How does an antibody grip a surface made of loops, where charged groups, histidines and greasy side chains lie side by side? It must cover the nonpolar parts while giving partners to the polar ones it buries. The target here is the ferredoxin subunit of a non-heme iron oxygenase from Actinomycetota.

Target: MTELTRLCALDDIDPEAGLRVDVGELRIALVRIDDDVYAIGDRCSHADVSLADGEVDVDDCAIECPKHGSLFSLTTGEPLSMPAVRPVPVYSIEVVGPDVMLRPAAADQAPDVPAQESS

Starting antibody Fv: VH: QVQLQQSGPGLVKPSQTLSLTCGISGDSITGSGQIWNWLRQSPSRGLEWLGRTHVYPRGLNDYAVSMKSRITINPDTSRNQFSLQLNSVTPEDTAVYYCARETPSSDEDYDFYFDVWGRGTLVTVSS VL: QSVLTQPPSASGTPGQRVTISCSGSSSNIGDDYVNWYQQVPGKPPKLLIYYDDERASGVSDRFSGSKSGTSASLAISGLQSEDEADYYCEALDGGGSELVFGGGTKLTVL

Predicted complex (target, then binder):
Amino acid sequence: MTELTRLCALDDIDPEAGLRVDVGELRIALVRIDDDVYAIGDRCSHADVSLADGEVDVDDCAIECPKHGSLFSLTTGEPLSMPAVRPVPVYSIEVVGPDVMLRPAAADQAPDVPAQESS
Amino acid sequence: QVQLQQSGPGLVKPSQTLSLTCGISGDSITGSGQIWNWLRQSPSRGLEWLGRTHVYPRGLNDYAVSMKSRITINPDTSRNQFSLQLNSVTPEDTAVYYCARETPSSDEDYDFYFDVWGRGTLVTVSS
Amino acid sequence: QSVLTQPPSASGTPGQRVTISCSGSSSNIGDDYVNWYQQVPGKPPKLLIYYDDERASGVSDRFSGSKSGTSASLAISGLQSEDEADYYCEALDGGGSELVFGGGTKLTVL
């Protein structure tokens, strides 16, 4: 299955802010910077809170956990500051017209496997 | 069985640098979710957290605000150890210094605690 | 001056129940988990309680932890002479920027 799954409208995500969406078992934080959207796991790796509620750091392309202030990279999912030390997942998405779409995880059947992102 | 073995001088003169080393056996300093700490204890100040380091995959350090200007913690992965350097010491830095491992009870747990401690090293700062 | 406040001492007789308090604020105990450590003289601290009320492996069920609001409590029932030690509470503070300990409570078994 290579079909995209619709998560939300782009306009549902406030500028420089996050939005939590749940798709099946996935809990995703969508974060908007200008017209770019990033998708990471919404559950902070150090505290059971929503990263989507955190403050966006545009300069570092990161979001700050609202409980303990750990920054997470929106491109790699890695914490950039303690107390968090464990990464969160990164999801592949694309904006198609007005909609934010989730790309399926197709590890063995993708024609081009994206290179691992680092910031 | 994880053990922490501390070494370093027990007497340091004022204005000099306090240097201690903590060797790790039975575990790797690069272990996932493991955080390596320095603390100290004195009768007047009790237990104080000084700072910590996490090595892999991204090196992260965190220091107590009161210590930031004077402290450095350096991991040495080739020797499986980590060090404490505290600059410009005064007699108020006299304490028993501990290294400790900080860990959650499982990979899904959110509470971290100090589960393994070194024996402690008394460092006296005196002229 | 500790961020977390404990009584400097406590005492009890063998077989009795003793409670040690730990007072904090919304920036630490009210917002984060409390851990408790026992320290026998001449040794490093040893974990007793984590997650406010969970006993560490090998810790007797005579030890229990609890939390209400910004205060935590360690209870020791069936007091024994080997319980004579210093006891410390610990929590994250300042939104996670600091790890703080209570001032410690010296428990004497009479």
């Amino acid at each position: 299955m290579t079909e995209l799954t619709r998560l939300c409208a782009l306009d549902d995500i406030d500028p420089e802010a996050g939005l939590r969406v749940d798709v099946g078992e996935l809990r995703i934080a969508l974060v908007r910077i200008d017209d770019d959207v990033y998708a990471i796991g919404d559950r902070c790796s150090h505290a059971d809170v929503s990263l989507a509620d955190g403050e966006v750091d545009v300069d570092d392309c990161a979001i700050e956990c609202p409980k303990h202030g750990s920054l997470f990279s929106l491109t790699t999912g890695e914490p950039l500051s303690m107390p968090a030390v464990r990464p969160v997942p990164v999801y592949s998405i694309e904006v198609v017209g007005p909609d934010v779409m989730l790309r399926p995880a197709a590890a063995d059947q993708a024609p081009d496997v994206p290179a691992q992102e680092s910031s | 069985q994880v053990q922490l073995q501390q070494s370093g001088p027990g007497l340091v003169k004022p204005s000099q640098t306090l240097s201690l080393t903590c060797g790790i056996s039975g575990d790797s300093i690069t272990g996932s979710g493991q955080i390596w700490n320095w603390l100290r204890q004195s009768p007047s100040r009790g237990l104080e957290w000084l700072g910590r380091t996490h090595v892999y995959p991204r090196g992260l350090n965190d220091y107590a605000v009161s210590m930031k200007s004077r402290i450095t913690i350096n991991p040495d992965t080739s020797r499986n150890q980590f060090s404490l350097q505290l600059n410009s010491v005064t007699p108020e830095d006299t304490a028993v210094y501990y290294c400790a491992r900080e860990t959650p009870s499982s990979d899904e747990d959110y509470d971290f605690y100090f589960d393994v401690w070194g024996r402690g090293t008394l460092v006296t700062v005196s002229s | 001056q500790s961020v977390l406040t404990q009584p400097p001492s406590a005492s009890g007789t063998p077989g009795q129940r003793v409670t040690i308090s730990c007072s904090g604020s919304s920036s630490n105990i009210g917002d984060d988990y409390v851990n408790w450590y026992q320290q026998v003289p001449g040794k490093p601290p040893k974990l007793l309680i984590y997650y406010d009320d969970e006993r560490a492996s090998g810790v007797s069920d005579r030890f229990s932890g609890s939390k209400s609001g910004t205060s935590a409590s360690l209870a020791i029932s069936g007091l024994q002479s080997e319980d004579e030690a210093d006891y410390y509470c610990e929590a994250l503070d300042g939104g996670g920027s600091e790890l703080v300990f209570g001032g410690g409570t010296k428990l004497t078994v009479l």

Residues are numbered sequentially along each chain, and those marked heavy or light are the antibody's. All structures and binding outcomes here come from computation, not experiment.

What do heavy R52Y/P57R/D107E do?

Result: The variant scores far below the starting design. Originally, heavy Arg52 rests against target Met82, heavy Pro57 grazes target Glu78, and heavy Asp107 makes a backbone hydrogen bond with target Arg86. The variant has no reliable pose, so its contacts cannot explain the loss.

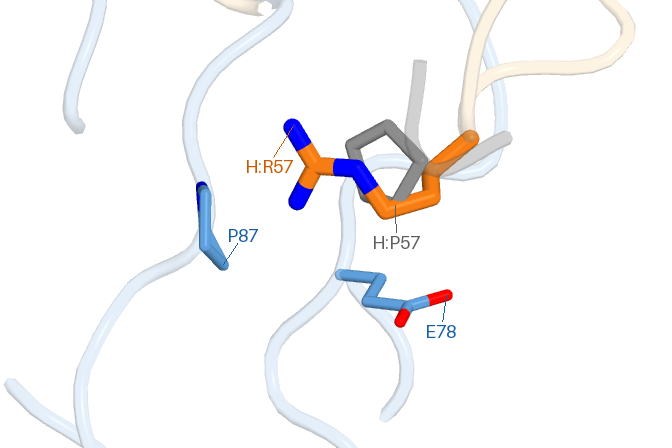
Heavy P57R near target Glu78 and Pro87, overlaid on the earlier pose, with the old side chain gray, the new one orange and target residues blue. Here and below, any dashes link polar atoms that lie close in one sampled model; only those that persist from model to model count as bonds in the text.

How about heavy I35V/Y110M?

Result: The predicted effect is strongly negative. Heavy Ile35 normally touches target Met82 and Val85, while heavy Tyr110 lies along target Ser45 to Asp48 and hydrogen-bonds to Arg43. Valine is shorter, and methionine lacks both ring and hydroxyl; either could explain why no convincing complex emerges.

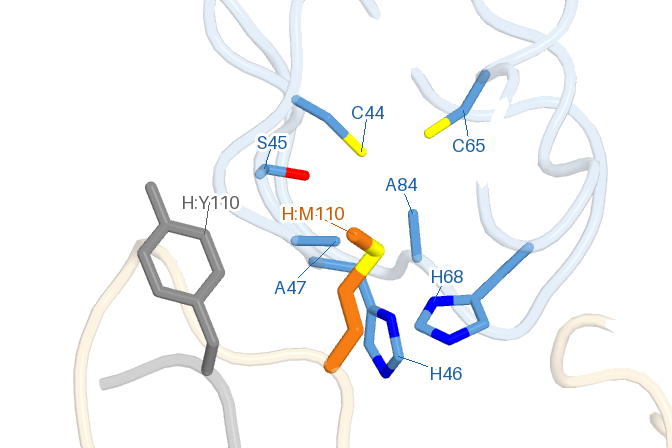
Heavy Y110M near target Ser45, His46 and Ala47, overlaid on the earlier pose.

And heavy G33D/I35V?

Result: This pair underperforms in silico. Heavy Gly33 only skims target Val85, so aspartate may bring charge near a nonpolar patch just as heavy Val35 shortens the reach toward it. The pose is too uncertain to confirm this.

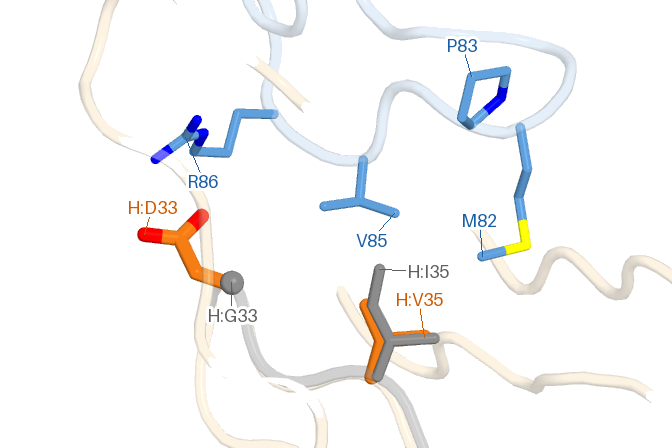
Heavy G33D/I35V near target Met82 and Val85, overlaid on the earlier pose.

What follows from heavy L60E/Y110W with light D31E?

Result: The variant falls far below the best design so far. Heavy Leu60 sits against target Leu80 and Met82, unlikely company for a carboxylate. But heavy Tyr110 also grows, and light Asp31, which has a backbone hydrogen bond with target Lys67, lengthens. Without a dependable pose, the cause stays open.

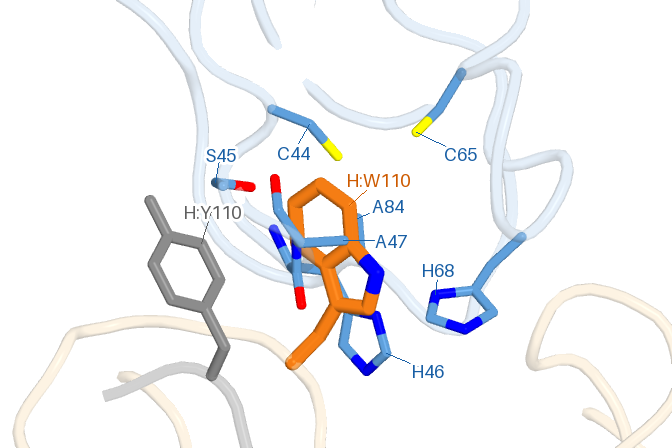
Heavy Y110W near target Ser45, His46 and Ala47, overlaid on the earlier pose.

What of heavy R58S/F112P with light L92N?

Result: In silico, it underperforms by a wide margin. Heavy Arg58 forms a salt bridge with target Glu78, which serine cannot. Heavy Phe112 and light Leu92 cover target His46 and His68, respectively, and their replacements probably offer less nonpolar surface. The new placement is unresolved.

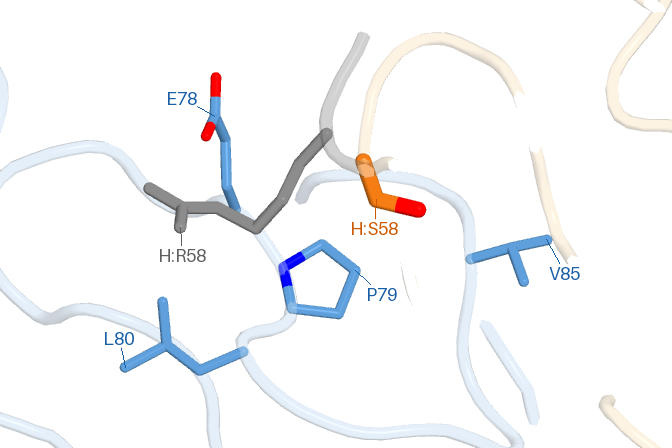
Heavy R58S near target Glu78 and Leu80, overlaid on the earlier pose.

How do heavy R58F/Y110W and light G96D fare?

Result: The predicted effect is negative, and the pose is doubtful. Phenylalanine might preserve heavy Arg58's contact with target Leu80, but not its salt bridge. Tryptophan lacks heavy Tyr110's hydroxyl, and light Asp96 adds charge where glycine brushes target His68 and Pro83.

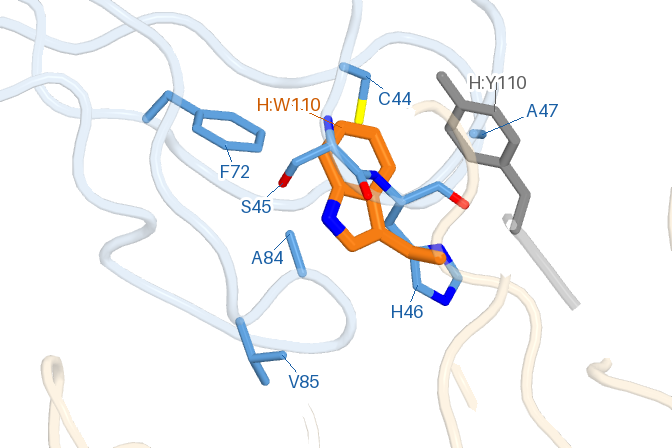
Heavy Y110W near target Ser45, His46 and Ala47, overlaid on the earlier pose.

What happens with heavy H54P/G59Q/E102G?

Result: This variant scores far lower, with no trustworthy pose. Of the original residues, only heavy His54 steadily touches the target, at Val85. Adding proline and exchanging glycines alters backbone freedom, so changed loop shapes are a possible cause.

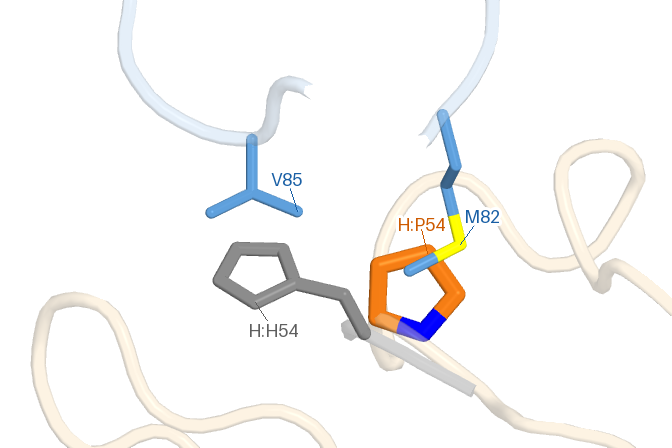
Heavy H54P near target Met82 and Val85, overlaid on the earlier pose.

Where do heavy R52H/L60F and light G96A lead?

Result: They underperform badly in silico. Heavy Arg52 and Leu60 both meet target Met82, and rigid rings may fit around it less well. Light Ala96 adds a methyl near target His68 and Pro83. The model settles on no clear arrangement.

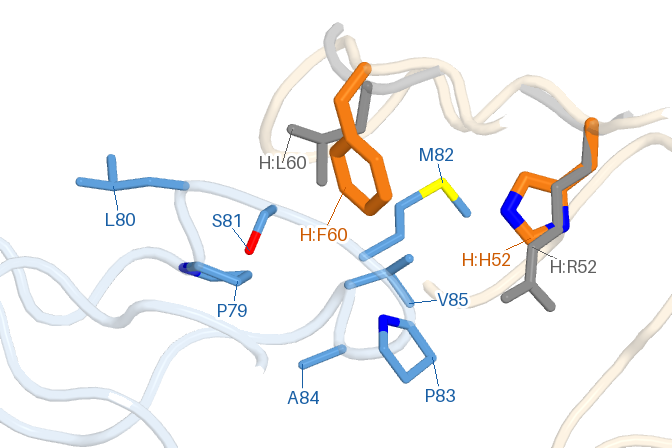
Heavy R52H/L60F near target Leu80 and Met82, overlaid on the earlier pose.

What about heavy G33V/I35L with light D32W?

Result: The variant scores below the best design so far. The heavy substitutions reshape the surface facing target Val85, while light Trp32 removes an aspartate that hydrogen-bonds to target His68. Either change might matter, but the pose is unreliable.

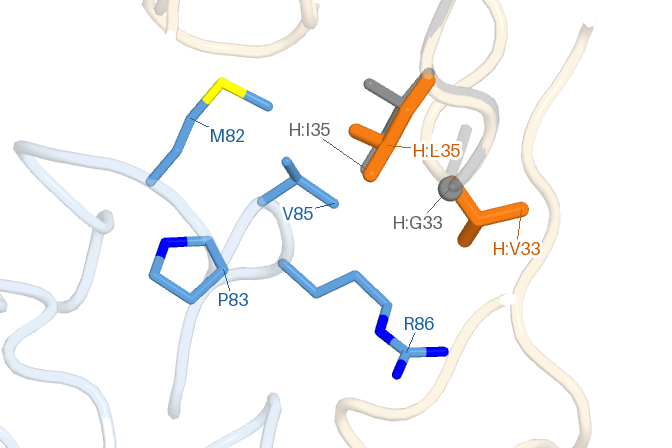
Heavy G33V/I35L near target Met82 and Val85, overlaid on the earlier pose.

And heavy L60F/N61K/Y110W?

Result: The predicted effect is sharply negative. Heavy Asn61 scarcely reaches target Met82, whereas heavy Leu60 and Tyr110 are well engaged and both grow. Crowding is plausible, though no credible pose shows it. Every variant with heavy Trp110 loses ground, but always alongside other substitutions.

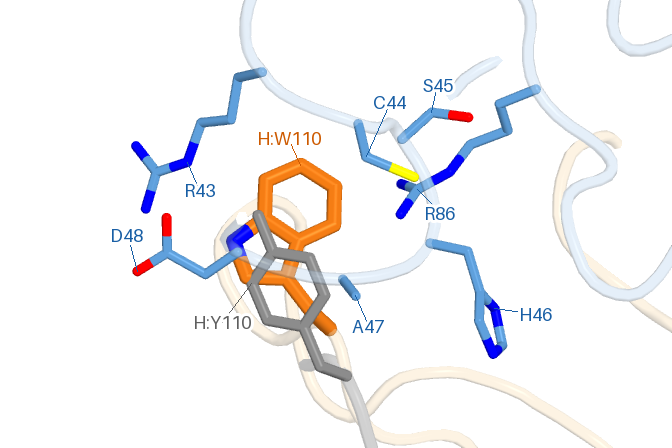
Heavy Y110W with target Arg43 through Asp48 and Arg86.

What comes of heavy D109E/F112Y?

Result: The variant scores about level with the best design so far and is not kept. Heavy Tyr112 covers target His46 as phenylalanine does, but heavy Glu109 trades aspartate's backbone hydrogen bond with target Arg86 for a glancing touch. Elsewhere, heavy Leu60 reaches target Val85 and light Asp31 gains a salt bridge with target Lys67. These changes may cancel.

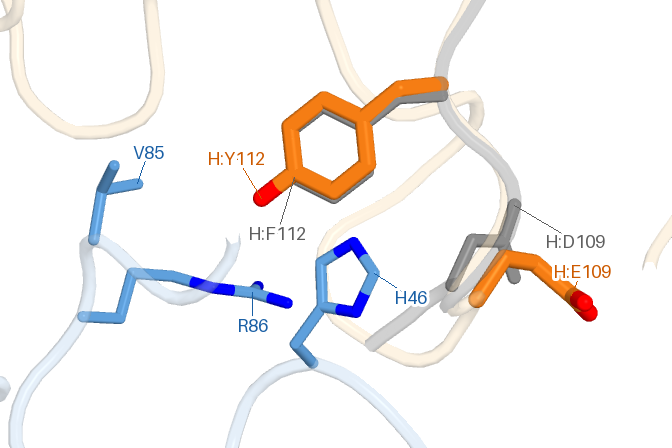
Heavy D109E/F112Y with target His46, Val85 and Arg86.

How do heavy H54I/L60H and light L92P compare?

Result: They score far below the best design so far, and the docking is uncertain. Heavy Ile54 introduces branching where histidine meets target Val85, heavy His60 brings polarity toward target Leu80 and Met82, and light Pro92 may withdraw cover from target His68.

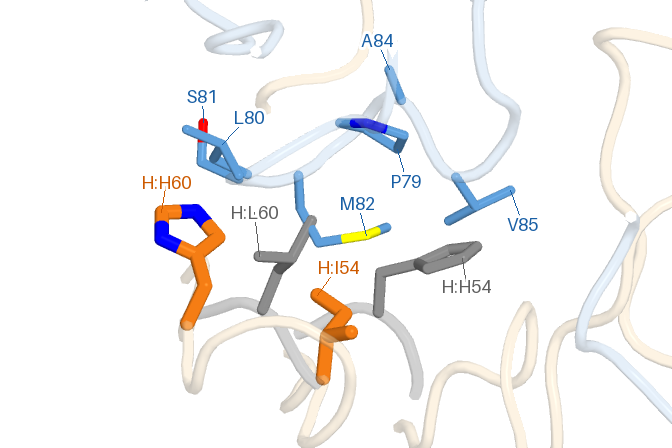
Heavy H54I/L60H with target Leu80, Met82 and Val85.

What do heavy H54A and light D32E/S97N bring?

Result: The variant outperforms the starting design in silico, and all three substitutions are carried forward. Heavy Ala54 still touches target Val85, and light Glu32 keeps aspartate's hydrogen bond and contact with target His68. Light Asn97, where serine has no steady contact, hydrogen-bonds to the His68 backbone and meets target Pro83.

Elsewhere, heavy Pro57 gains target Pro87, heavy Leu60 gains target Val85, and light Asp31 forms a salt bridge with target Lys67, while heavy Ile35 loses target Met82. Small alanine may let its loop settle closer, and asparagine's amide suits an exposed backbone, but no substitution can be credited alone.

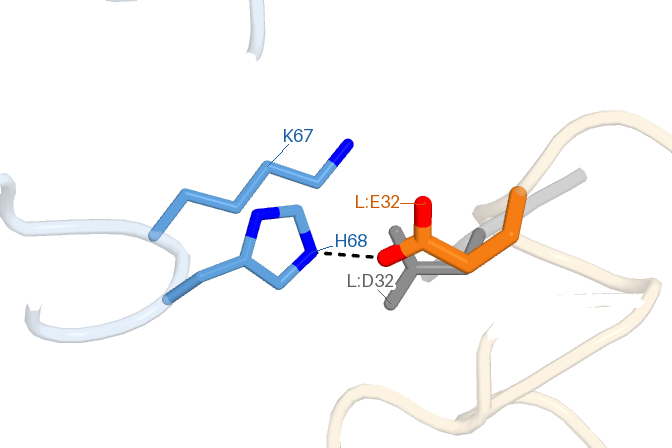
Light D32E with target Lys67 and His68.

What about heavy Y113F with light L92M?

Result: The predicted effect is positive, and both substitutions are kept. Heavy position 113 has no steady target contact with either ring. Light Leu92 touches only target His68, whereas Met92 also reaches His46 and Pro83. Its flexible, unbranched chain probably fits among these rings better, though an indirect contribution from heavy Phe113 remains possible.

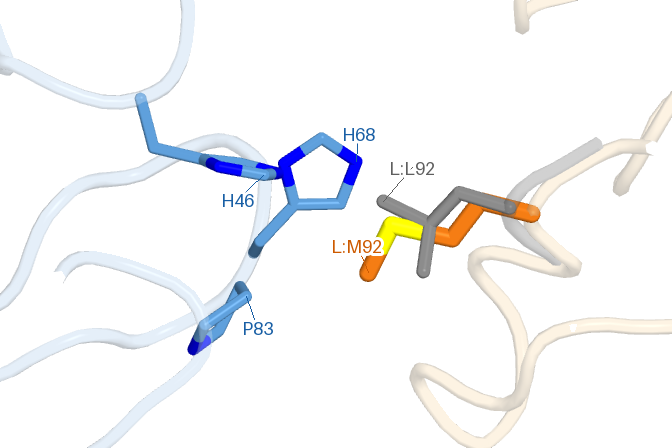
Light L92M with target His46, His68 and Pro83.

The best design overall thus carries heavy H54A/Y113F and light D32E/L92M/S97N. It scores far above the start, with moderate confidence in its predicted interface.

Final design: VH: QVQLQQSGPGLVKPSQTLSLTCGISGDSITGSGQIWNWLRQSPSRGLEWLGRTAVYPRGLNDYAVSMKSRITINPDTSRNQFSLQLNSVTPEDTAVYYCARETPSSDEDYDFFFDVWGRGTLVTVSS VL: QSVLTQPPSASGTPGQRVTISCSGSSSNIGDEYVNWYQQVPGKPPKLLIYYDDERASGVSDRFSGSKSGTSASLAISGLQSEDEADYYCEAMDGGGNELVFGGGTKLTVL

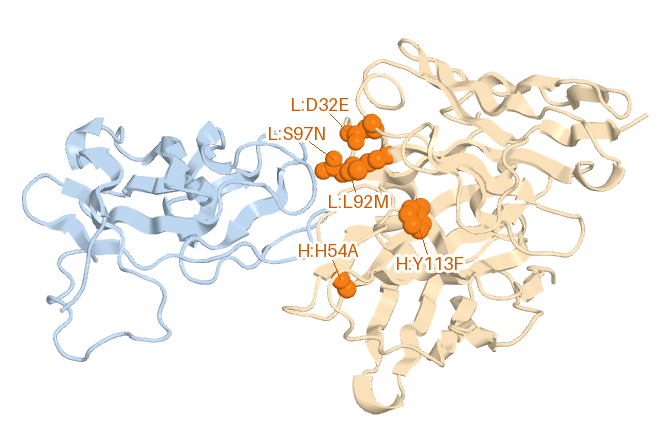
The final complex, with the target pale blue, the antibody pale orange and side chains that differ from the start as orange spheres.

So what does this target want? Around target His46, His68 and Pro83, the predictions favor flexible nonpolar cover from light Met92, an aromatic ring at heavy 112, and hydrogen-bonding partners in light Glu32 and Asn97. Light Asp31 supplies an acid for target Lys67, while heavy Asp107 and Asp109 keep backbone hydrogen bonds with target Arg86.

Against target Leu80, Met82 and Val85, they favor aliphatic heavy Ile35 and Leu60 and small Ala54, with heavy Arg52 retained beside Met82. Heavy Tyr110 and Arg58 also stay, although their initial polar links to target Arg43 and Glu78 are absent from the final model, so their shape may matter more.

The predictions discourage replacing heavy Ile35, Arg52, Arg58 or Tyr110, putting charge or rings at heavy 60, and introducing proline at contact positions. Because those substitutions always come in combination, each warning is tentative.